# Side-chain replacements in an antibody Fv directed at a DUF2384 protein

The target is a DUF2384 domain-containing protein from Parashewanella spongiae. Its site is a largely helical surface that mixes charged, polar and hydrophobic side chains.

Target sequence: MNLPEANNNESIVGFKAAIKLLSSWDCEEKQIKNILNLDELSFKKFKMSPENALLNNEQLLRVSYLLNIHSALRTVFENPDNVVGFMSMKNNNEFFNGHAPIEILETGKLEDFKNVVDQIDRLILV

Starting Fv: VH: QVQLVQSGAEVKKPGASVKVSCKASGYTSNSRLAVWVRQAPGQGLEWMGDLILKNGKTFYSENFKGRVTMTRDTSTSTVYMELSSLRSEDTAVYYCARTEIKNNGFPHWGQGTLVTVSS VL: DIQMTQSPSSLSASVGDRVTITCQASQDLDIDVSWYQQKPGKAPKLLIYYALFLEDGVPSRFSGSGSGQDYTLTISSLQPEDFATYYCLQTYSRPRTFGQGTKLEIK

Modelled complex:
Amino acid sequence: MNLPEANNNESIVGFKAAIKLLSSWDCEEKQIKNILNLDELSFKKFKMSPENALLNNEQLLRVSYLLNIHSALRTVFENPDNVVGFMSMKNNNEFFNGHAPIEILETGKLEDFKNVVDQIDRLILV
Amino acid sequence: QVQLVQSGAEVKKPGASVKVSCKASGYTSNSRLAVWVRQAPGQGLEWMGDLILKNGKTFYSENFKGRVTMTRDTSTSTVYMELSSLRSEDTAVYYCARTEIKNNGFPHWGQGTLVTVSS
Amino acid sequence: DIQMTQSPSSLSASVGDRVTITCQASQDLDIDVSWYQQKPGKAPKLLIYYALFLEDGVPSRFSGSGSGQDYTLTISSLQPEDFATYYCLQTYSRPRTFGQGTKLEIK
Repeated sequence: MNLPEANNNESIVGFKAAIKLLSSWDCEEKQIKNILNLDELSFKKFKMSPENALLNNEQLLRVSYLLNIHSALRTVFENPDNVVGFMSMKNNNEFFNGHAPIEILETGKLEDFKNVVDQIDRLILV
Repeated sequence: QVQLVQSGAEVKKPGASVKVSCKASGYTSNSRLAVWVRQAPGQGLEWMGDLILKNGKTFYSENFKGRVTMTRDTSTSTVYMELSSLRSEDTAVYYCARTEIKNNGFPHWGQGTLVTVSS
Repeated sequence: DIQMTQSPSSLSASVGDRVTITCQASQDLDIDVSWYQQKPGKAPKLLIYYALFLEDGVPSRFSGSGSGQDYTLTISSLQPEDFATYYCLQTYSRPRTFGQGTKLEIK
């Protein structure tokens, strides 16, 4: 079954936004590819020439989740260093079980993206 | 698909309170925030506040500080917005909306509830 | 508070025209912007989220673009059903703020 493809503008801006965000979370290229579900050839092509980026709807959904994770972090943390650092730090919370949140996303399962947003929302006390 | 149905129009006197309900039906497992937005006659849209559906935590616009309360009843899939100390400037259509967990857009809206505040 | 300055406030256009509506934010929003269509007496309808992603069921003549502080909604070939008021919304931070709206009328 072929997934509908996004228009060119969505892919270009979405790819650039995701790379900026994942880089700020200290993701390695291997992790970025797994999180965005990109093969090595596509990743290299898009990184060298972002104006040629073409993401399918599932990949754009992953970008949307990443942006929403960042939005949730901005609600929880006033300090920008914590907004950036949370995703790469080992976390002993029961859900994360000693893993950094980025490692959970690296599995590539869409349900894990949802669960990470839910866990960040639970950090909002009061 | 999520459907949001709001309680009916209300006419209130200044100083009174109004409580508007918003009942969700359909597939709601992806819903994240319940949102309240109002629109005075001939005017634009104004965010009043939102509530995280999973834990009930609320965030309110400072424009309504102390006058707005948002609550939920998870057993009935209903959220409520109560606005107290009503003034004529509070005459508006009040909308509930919902976000989904994937983004901050508001894809689901109630039909709106007209609240008229007059002496 | 983040201000969203929407322009134009109103415009008249003919069926088939290309229409562009802009929003300028008072700070970077990291594309956390959505666009809504509202017809008289109706609730707003989501068109675009995260500045550029088309909501399911929205016609492909609608598109969004922008980054940083400047965001644009485009209707590539205006249809009769597109006469409405359009709003941008920033959801980067609370309070959430709408633009003041753009009323689109048919010529």

Every structure and binding outcome described here is computed, and none is measured. Numbering is sequential along each chain. Binder residues are marked heavy or light, and residues with neither label belong to the target.

## Light p.Tyr49Phe/p.Arg94Glu

Light p.Tyr49Phe/p.Arg94Glu is expected to leave affinity intact, and the starting design remains the current lead. Light framework position 49 grazes Ser64 with either ring. Light Arg94 hydrogen-bonds to Thr75, whereas the glutamate only brushes it, so that bond appears dispensable here.

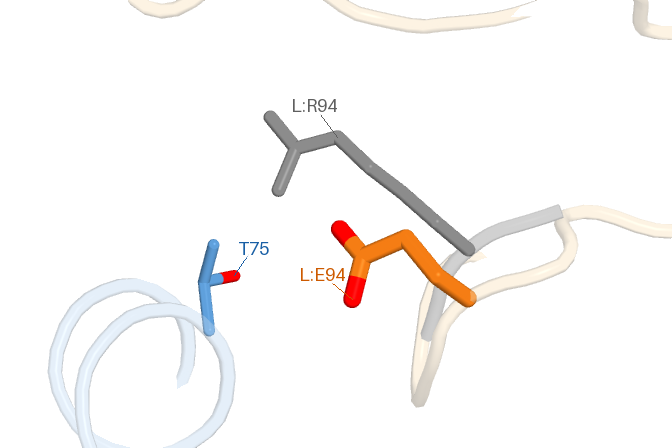
Light p.Arg94Glu, with the old side chain in gray, the new one in orange and target Thr75 in blue. In every panel, a dashed line is a polar contact in that particular model; the discussion ignores those that don't recur across predictions.

## Light p.Phe53Asn/p.Tyr92Leu

The predicted effect of light p.Phe53Asn/p.Tyr92Leu is to weaken binding greatly. In the current lead, light Phe53 lies against Glu10, Leu60 and Ser64, while light Tyr92 rests on Arg74 and bonds to it through the backbone. The mutant cannot be placed reliably on the target. Loss of aromatic packing is a plausible cause, although the two replacements cannot be separated.

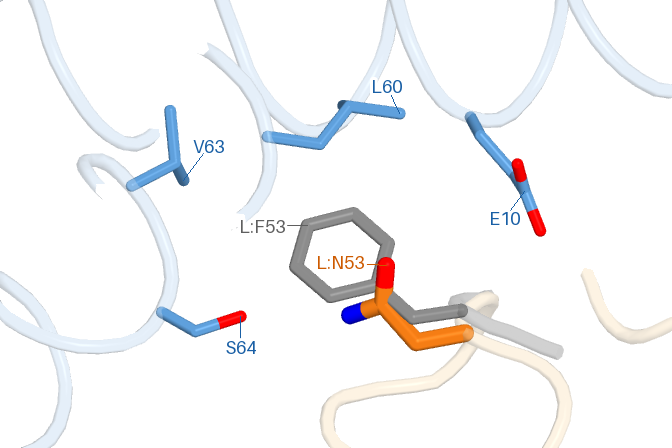
Light p.Phe53Asn with target Glu10, Leu60, Val63 and Ser64.

## Heavy p.Ile101Glu/light p.Tyr92Glu

Against the current lead, the heavy p.Ile101Glu/light p.Tyr92Glu mutant is predicted to bind far more weakly. Heavy Ile101 ordinarily contacts Tyr65, Lys114 and Val117, and light Tyr92 contacts Arg74. No dependable binding mode emerges for the mutant, perhaps because burying carboxylates in place of these side chains is costly.

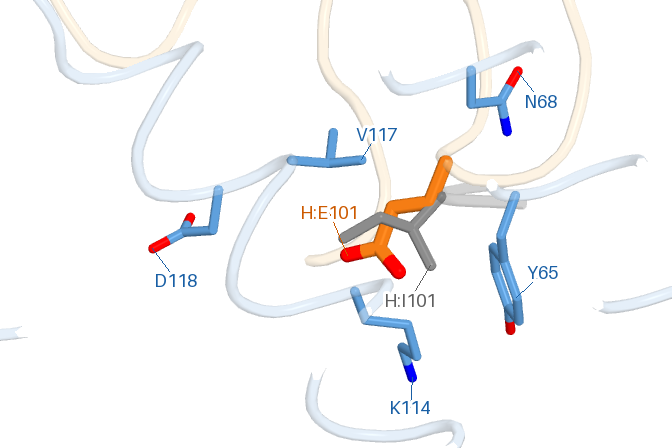
Heavy p.Ile101Glu with target Tyr65, Asn68, Lys114, Val117 and Asp118.

## Heavy p.Lys102Tyr/light p.Pro95His

With heavy p.Lys102Tyr/light p.Pro95His, predicted binding goes up, and both replacements are carried forward. Heavy Tyr102, in CDR-H3, keeps the lysine's contacts with Leu61 and Tyr65 and its backbone hydrogen bond to Ser64. Light position 95 makes no persistent contact before or after. Elsewhere, heavy Ser29 gains a backbone bond to Lys114. A ring may suit the Leu61 and Tyr65 patch better than a charged chain, but neither replacement is tested alone.

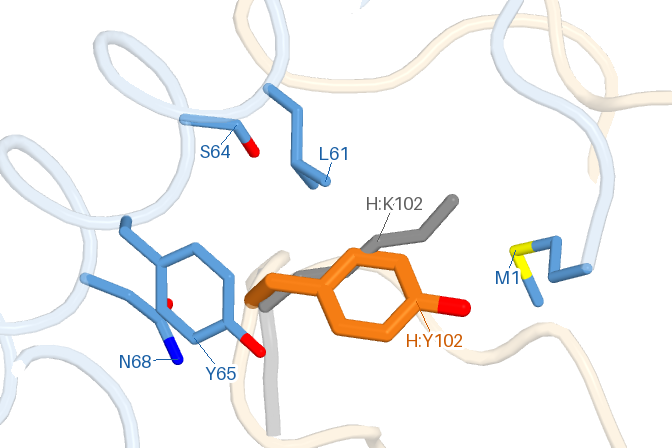
Heavy p.Lys102Tyr with target Leu61, Ser64, Tyr65 and Asn68.

## Heavy p.Lys54Arg

For heavy p.Lys54Arg, modelled binding gets worse. Heavy Lys54, in CDR-H2, lies against Asp118 and Asp121 and forms a salt bridge with Asp118, close to the like charge of Arg122. Arginine keeps the bridge but leans on Arg122 instead of the aspartates, which suggests that positive charge alone is insufficient.

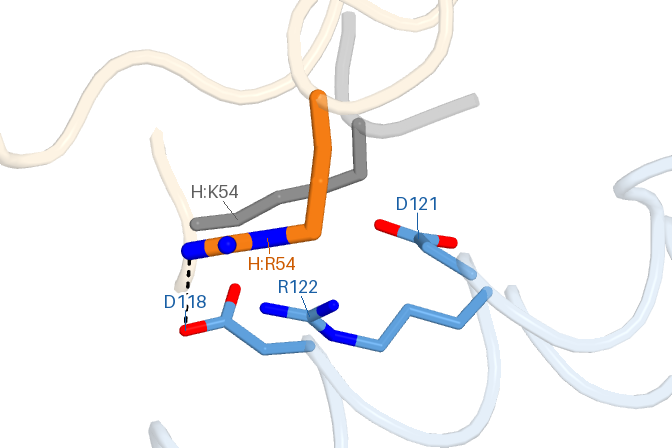
Heavy p.Lys54Arg with target Asp118, Asp121 and Arg122.

## Heavy p.Lys54Tyr/light p.Asp56Gln

Computed binding with heavy p.Lys54Tyr/light p.Asp56Gln worsens. Heavy Tyr54 loses the Asp118 salt bridge and settles against Arg122, while light position 56 has no stable contact in either form. Both replacements of heavy Lys54 give up packing against the aspartates, a possible common cause.

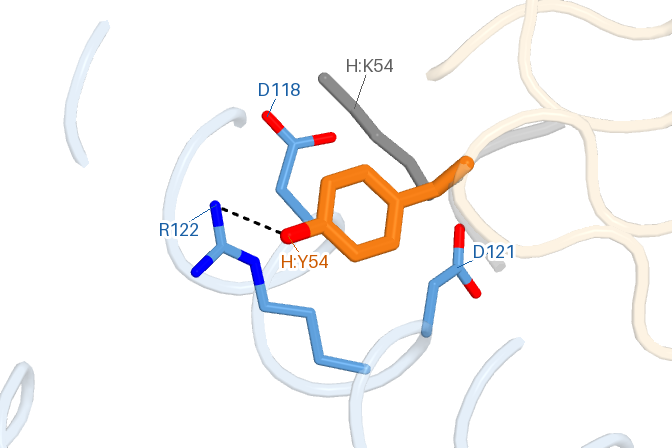
Heavy p.Lys54Tyr with target Asp118, Asp121 and Arg122.

## Light p.Leu52Val/p.Phe53Leu

Light p.Leu52Val/p.Phe53Leu is expected to lower affinity. In CDR-L2, light Leu52 contacts Glu10 and Val13, whereas valine scarcely reaches Val13. Light position 53 leaves Glu10 and Leu60 for Val13, and the Fv shifts on the target. The smaller side chains probably cover this surface less well.

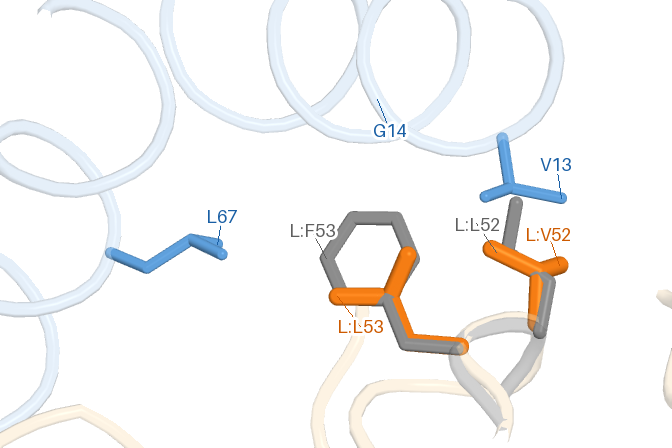
Light p.Leu52Val/p.Phe53Leu with target Val13, Gly14 and Leu67, the old binder superimposed on the new pose.

## Heavy p.Tyr102Trp/light p.Tyr50Glu

The predicted effect of heavy p.Tyr102Trp/light p.Tyr50Glu is to weaken binding sharply. Heavy Trp102 retains Tyr65 but loses Leu61 and the backbone bond to Ser64. Light Tyr50 hydrogen-bonds to Asn68 and to the backbone of Leu67 and Asn68. The glutamate still touches Leu67 but bonds to Ser64 instead. Either disruption could account for the decline.

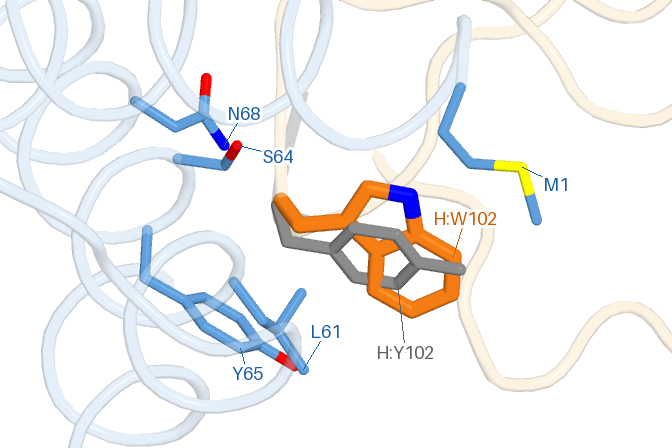
Heavy p.Tyr102Trp with target Leu61, Ser64, Tyr65 and Asn68.

## Light p.Tyr49His/p.Phe53Ser

Relative to the current lead, the light p.Tyr49His/p.Phe53Ser mutant is predicted to bind more weakly. Light His49 loses a marginal contact with Ser64. Light Ser53 exchanges packing against Glu10 and Leu60 for a hydrogen bond to Glu10, which may be poor compensation for the surface a ring buries.

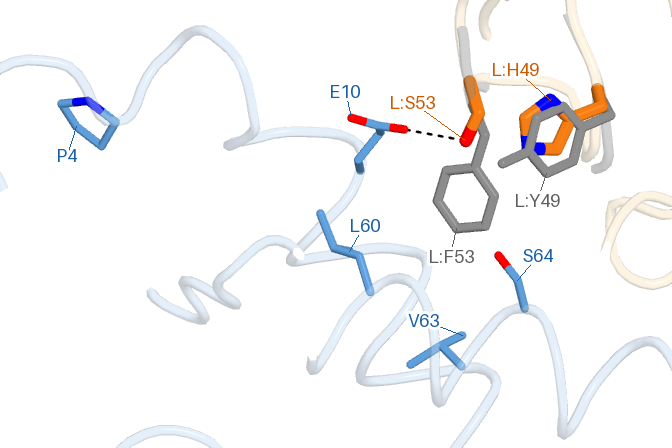
Light p.Tyr49His/p.Phe53Ser with target Glu10, Leu60, Val63 and Ser64.

## Light p.Tyr92Asp

With light p.Tyr92Asp, predicted binding goes down. The tyrosine, in CDR-L3, holds Arg74 through packing and a backbone hydrogen bond. Aspartate hardly touches Arg74 despite its complementary charge, and light Ser93 takes up the packing. This position seems to need a broad surface more than an acid.

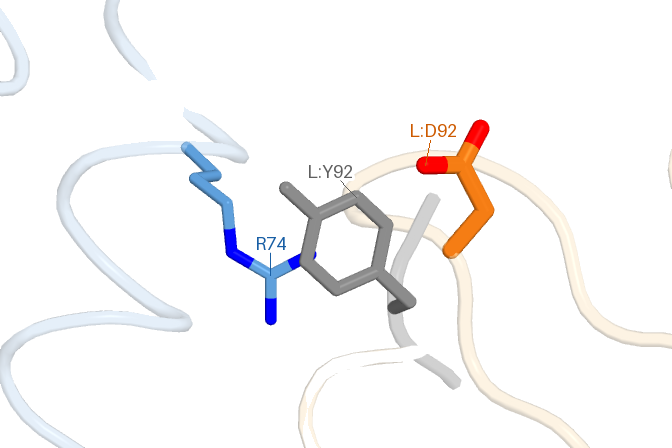
Light p.Tyr92Asp with target Arg74.

## Light p.Tyr49Phe

For light p.Tyr49Phe alone, modelled binding gets worse. Both rings merely graze Ser64, so local contacts do not explain the result. Elsewhere, heavy Glu100 and heavy Asn104 lose hydrogen bonds to Asn68 and Ser71, respectively, and light Arg94 loses a salt bridge with Glu78. The earlier neutral pair included this replacement, so its effect may depend on context.

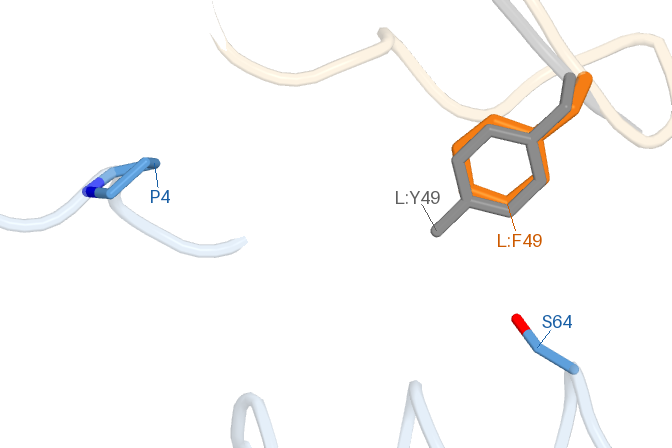
Light p.Tyr49Phe with target Pro4 and Ser64.

## Heavy p.Asn30Glu/p.Arg32Tyr

Computed binding with heavy p.Asn30Glu/p.Arg32Tyr worsens greatly. In CDR-H1 of the current lead, heavy Asn30 hydrogen-bonds to Lys114, and heavy Arg32 contacts Ala72 and forms a salt bridge with Asp121. The mutant's placement is too uncertain to assign contacts. Removal of the bridge is a likely contributor, though it is not isolated.

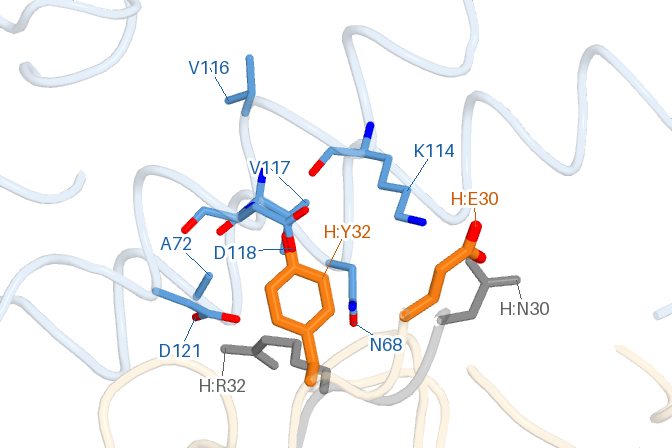
Heavy p.Asn30Glu/p.Arg32Tyr superimposed on the earlier design's pose, with target Ala72, Lys114, Val117 and Asp121.

## Light p.Leu52Tyr

Light p.Leu52Tyr is expected to raise affinity, and the mutant becomes the current lead. Where leucine contacts Glu10 and Val13, tyrosine spans Val13, Lys16 and Ala17. The Fv shifts, with heavy Arg32 gaining hydrogen bonds to Asn68 and Ser71 as heavy Ser29 and heavy Asn30 release Lys114. Heavy Arg32 gains the same bonds in the unfavorable light p.Leu52Val/p.Phe53Leu mutant, so the ring's wider coverage of the helix is the likelier explanation.

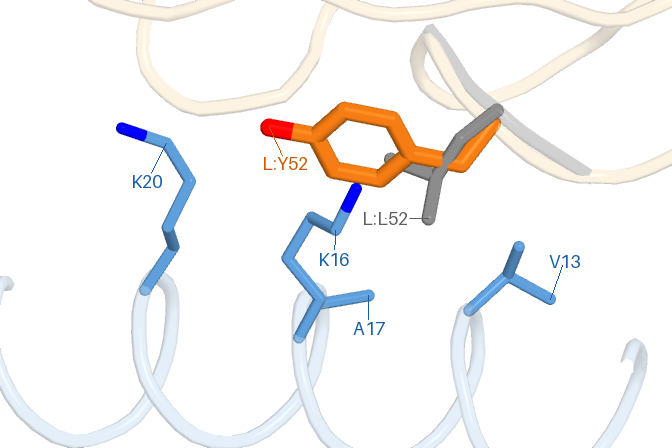
Light p.Leu52Tyr with target Val13, Lys16, Ala17 and Lys20, the old binder superimposed on the new pose.

## Heavy p.Ile101Tyr

Heavy p.Ile101Tyr is predicted to leave binding as it is, and is not retained. In the shifted pose, heavy Ile101 lies against Asn68 and bonds through its backbone to Ser71. Tyrosine keeps both contacts and adds a hydrogen bond to Asn68. Losses nearby, including the bond from light Tyr50 to the Leu67 backbone, may offset that gain.

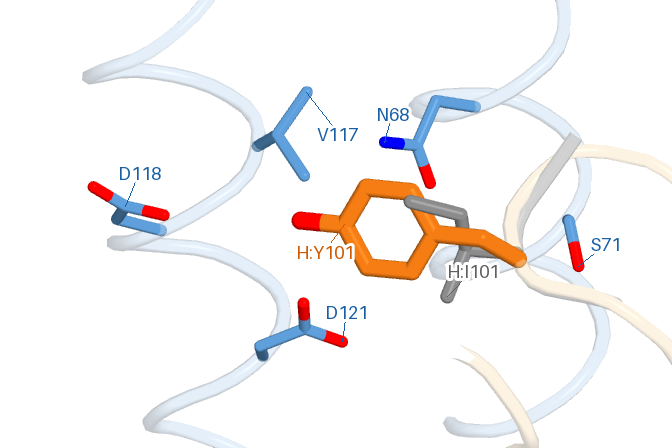
Heavy p.Ile101Tyr with target Asn68, Ser71, Val117 and Asp121.

## Light p.Tyr92Phe

The light p.Tyr92Phe mutant and the current lead are predicted to bind about equally, so the lead stands. The tyrosine rests on Arg74 and Pro80, while phenylalanine rests on Pro80 and makes a backbone hydrogen bond to Arg74. The hydroxyl appears unnecessary.

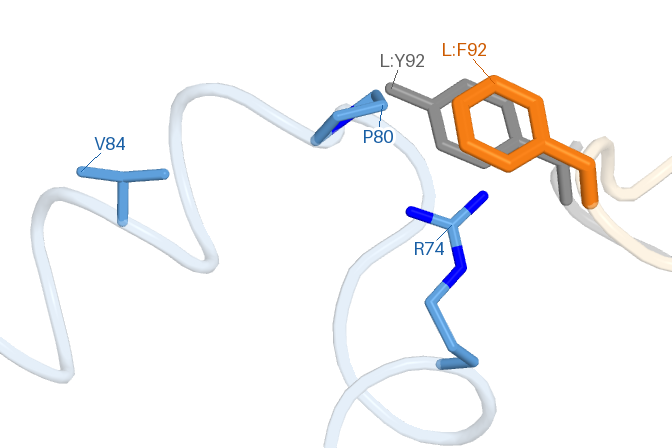
Light p.Tyr92Phe with target Arg74, Pro80 and Val84.

## Light p.Asp30Leu/p.Tyr92Phe

With light p.Asp30Leu/p.Tyr92Phe, predicted binding goes up, and both replacements are kept. In CDR-L1, light Asp30 makes a hydrogen bond to Ser24 and a salt bridge with Arg74. Leucine trades these for packing against Lys20 and Ser24. Light Phe92 keeps the contacts with Arg74 and Pro80 and adds a backbone bond to Arg74.

Because light p.Tyr92Phe alone is neutral, the gain points to the leucine, by itself or in combination. It may benefit from covering the aliphatic stem of Lys20 without the cost of stripping water from an acid.

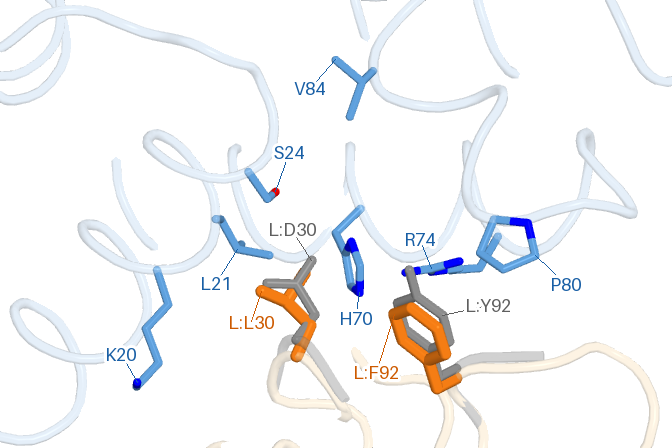
Light p.Asp30Leu/p.Tyr92Phe with target Lys20, Leu21, Ser24, Arg74 and Pro80.

## Heavy p.Ile101Arg

For heavy p.Ile101Arg, modelled binding stays about where it is, and the current lead is unchanged. The isoleucine's packing against Asn68 gives way to a backbone hydrogen bond to Ser71. Together with the tyrosine result, this suggests that the side chain matters little in this pose.

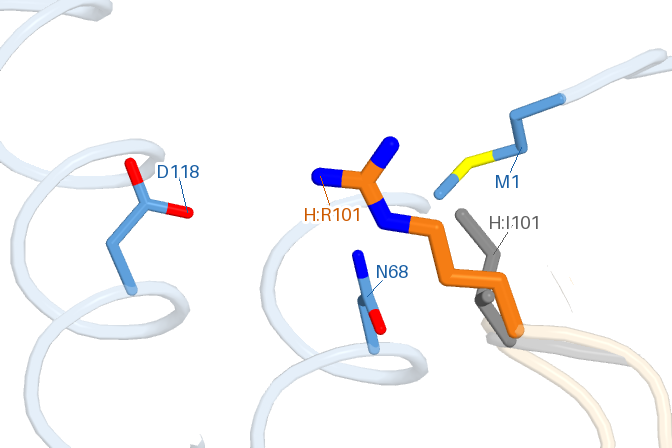
Heavy p.Ile101Arg with target Met1, Asn68 and Asp118.

## The final design and what the target favors

The best design overall carries heavy p.Lys102Tyr and light p.Asp30Leu/p.Leu52Tyr/p.Tyr92Phe/p.Pro95His. It is predicted to bind far better than the starting Fv, and its interface is modelled with confidence.

Final Fv: VH: QVQLVQSGAEVKKPGASVKVSCKASGYTSNSRLAVWVRQAPGQGLEWMGDLILKNGKTFYSENFKGRVTMTRDTSTSTVYMELSSLRSEDTAVYYCARTEIYNNGFPHWGQGTLVTVSS VL: DIQMTQSPSSLSASVGDRVTITCQASQDLLIDVSWYQQKPGKAPKLLIYYAYFLEDGVPSRFSGSGSGQDYTLTISSLQPEDFATYYCLQTFSRHRTFGQGTKLEIK

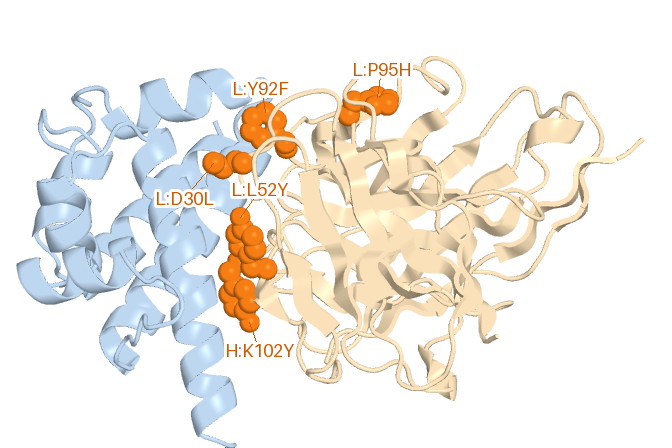
The final complex, with the target in pale blue, the binder in pale orange and side chains that differ from the start as orange spheres.

In the light chain, the predictions favor large aromatic or hydrophobic side chains along the target surface from Val13 to Ser24. Light Tyr52 covers Val13, Lys16 and Lys20, light Phe53 covers Val13, Gly14, Ala17 and Leu67, and light Leu30 and light Ile31 extend the patch to Leu21 and Ser24. Light Tyr50 lies against Leu67 and His70. Arg74 takes a salt bridge from light Asp32 and packing from light position 92, where tyrosine and phenylalanine both serve.

In the heavy chain, the favored design centers its polar contacts on heavy Arg32, which engages Asn68, Ser71 and Asp121. Heavy Ile52 and heavy Asn55 meet Ile124, heavy Lys57 pairs with Glu78, and heavy Tyr102 rests on Asn68. Heavy position 101 accepts isoleucine, tyrosine or arginine in the shifted pose.

The predictions, made before that shift, disfavor aspartate at light 92, arginine at heavy 54 and phenylalanine alone at light 49. On the less direct evidence of paired replacements, they also disfavor shrinking light Phe53, replacing heavy Arg32, and placing glutamate at light 50 or heavy 101. Overall, they favor keeping the central polar contacts while extending nonpolar coverage of the target's helices.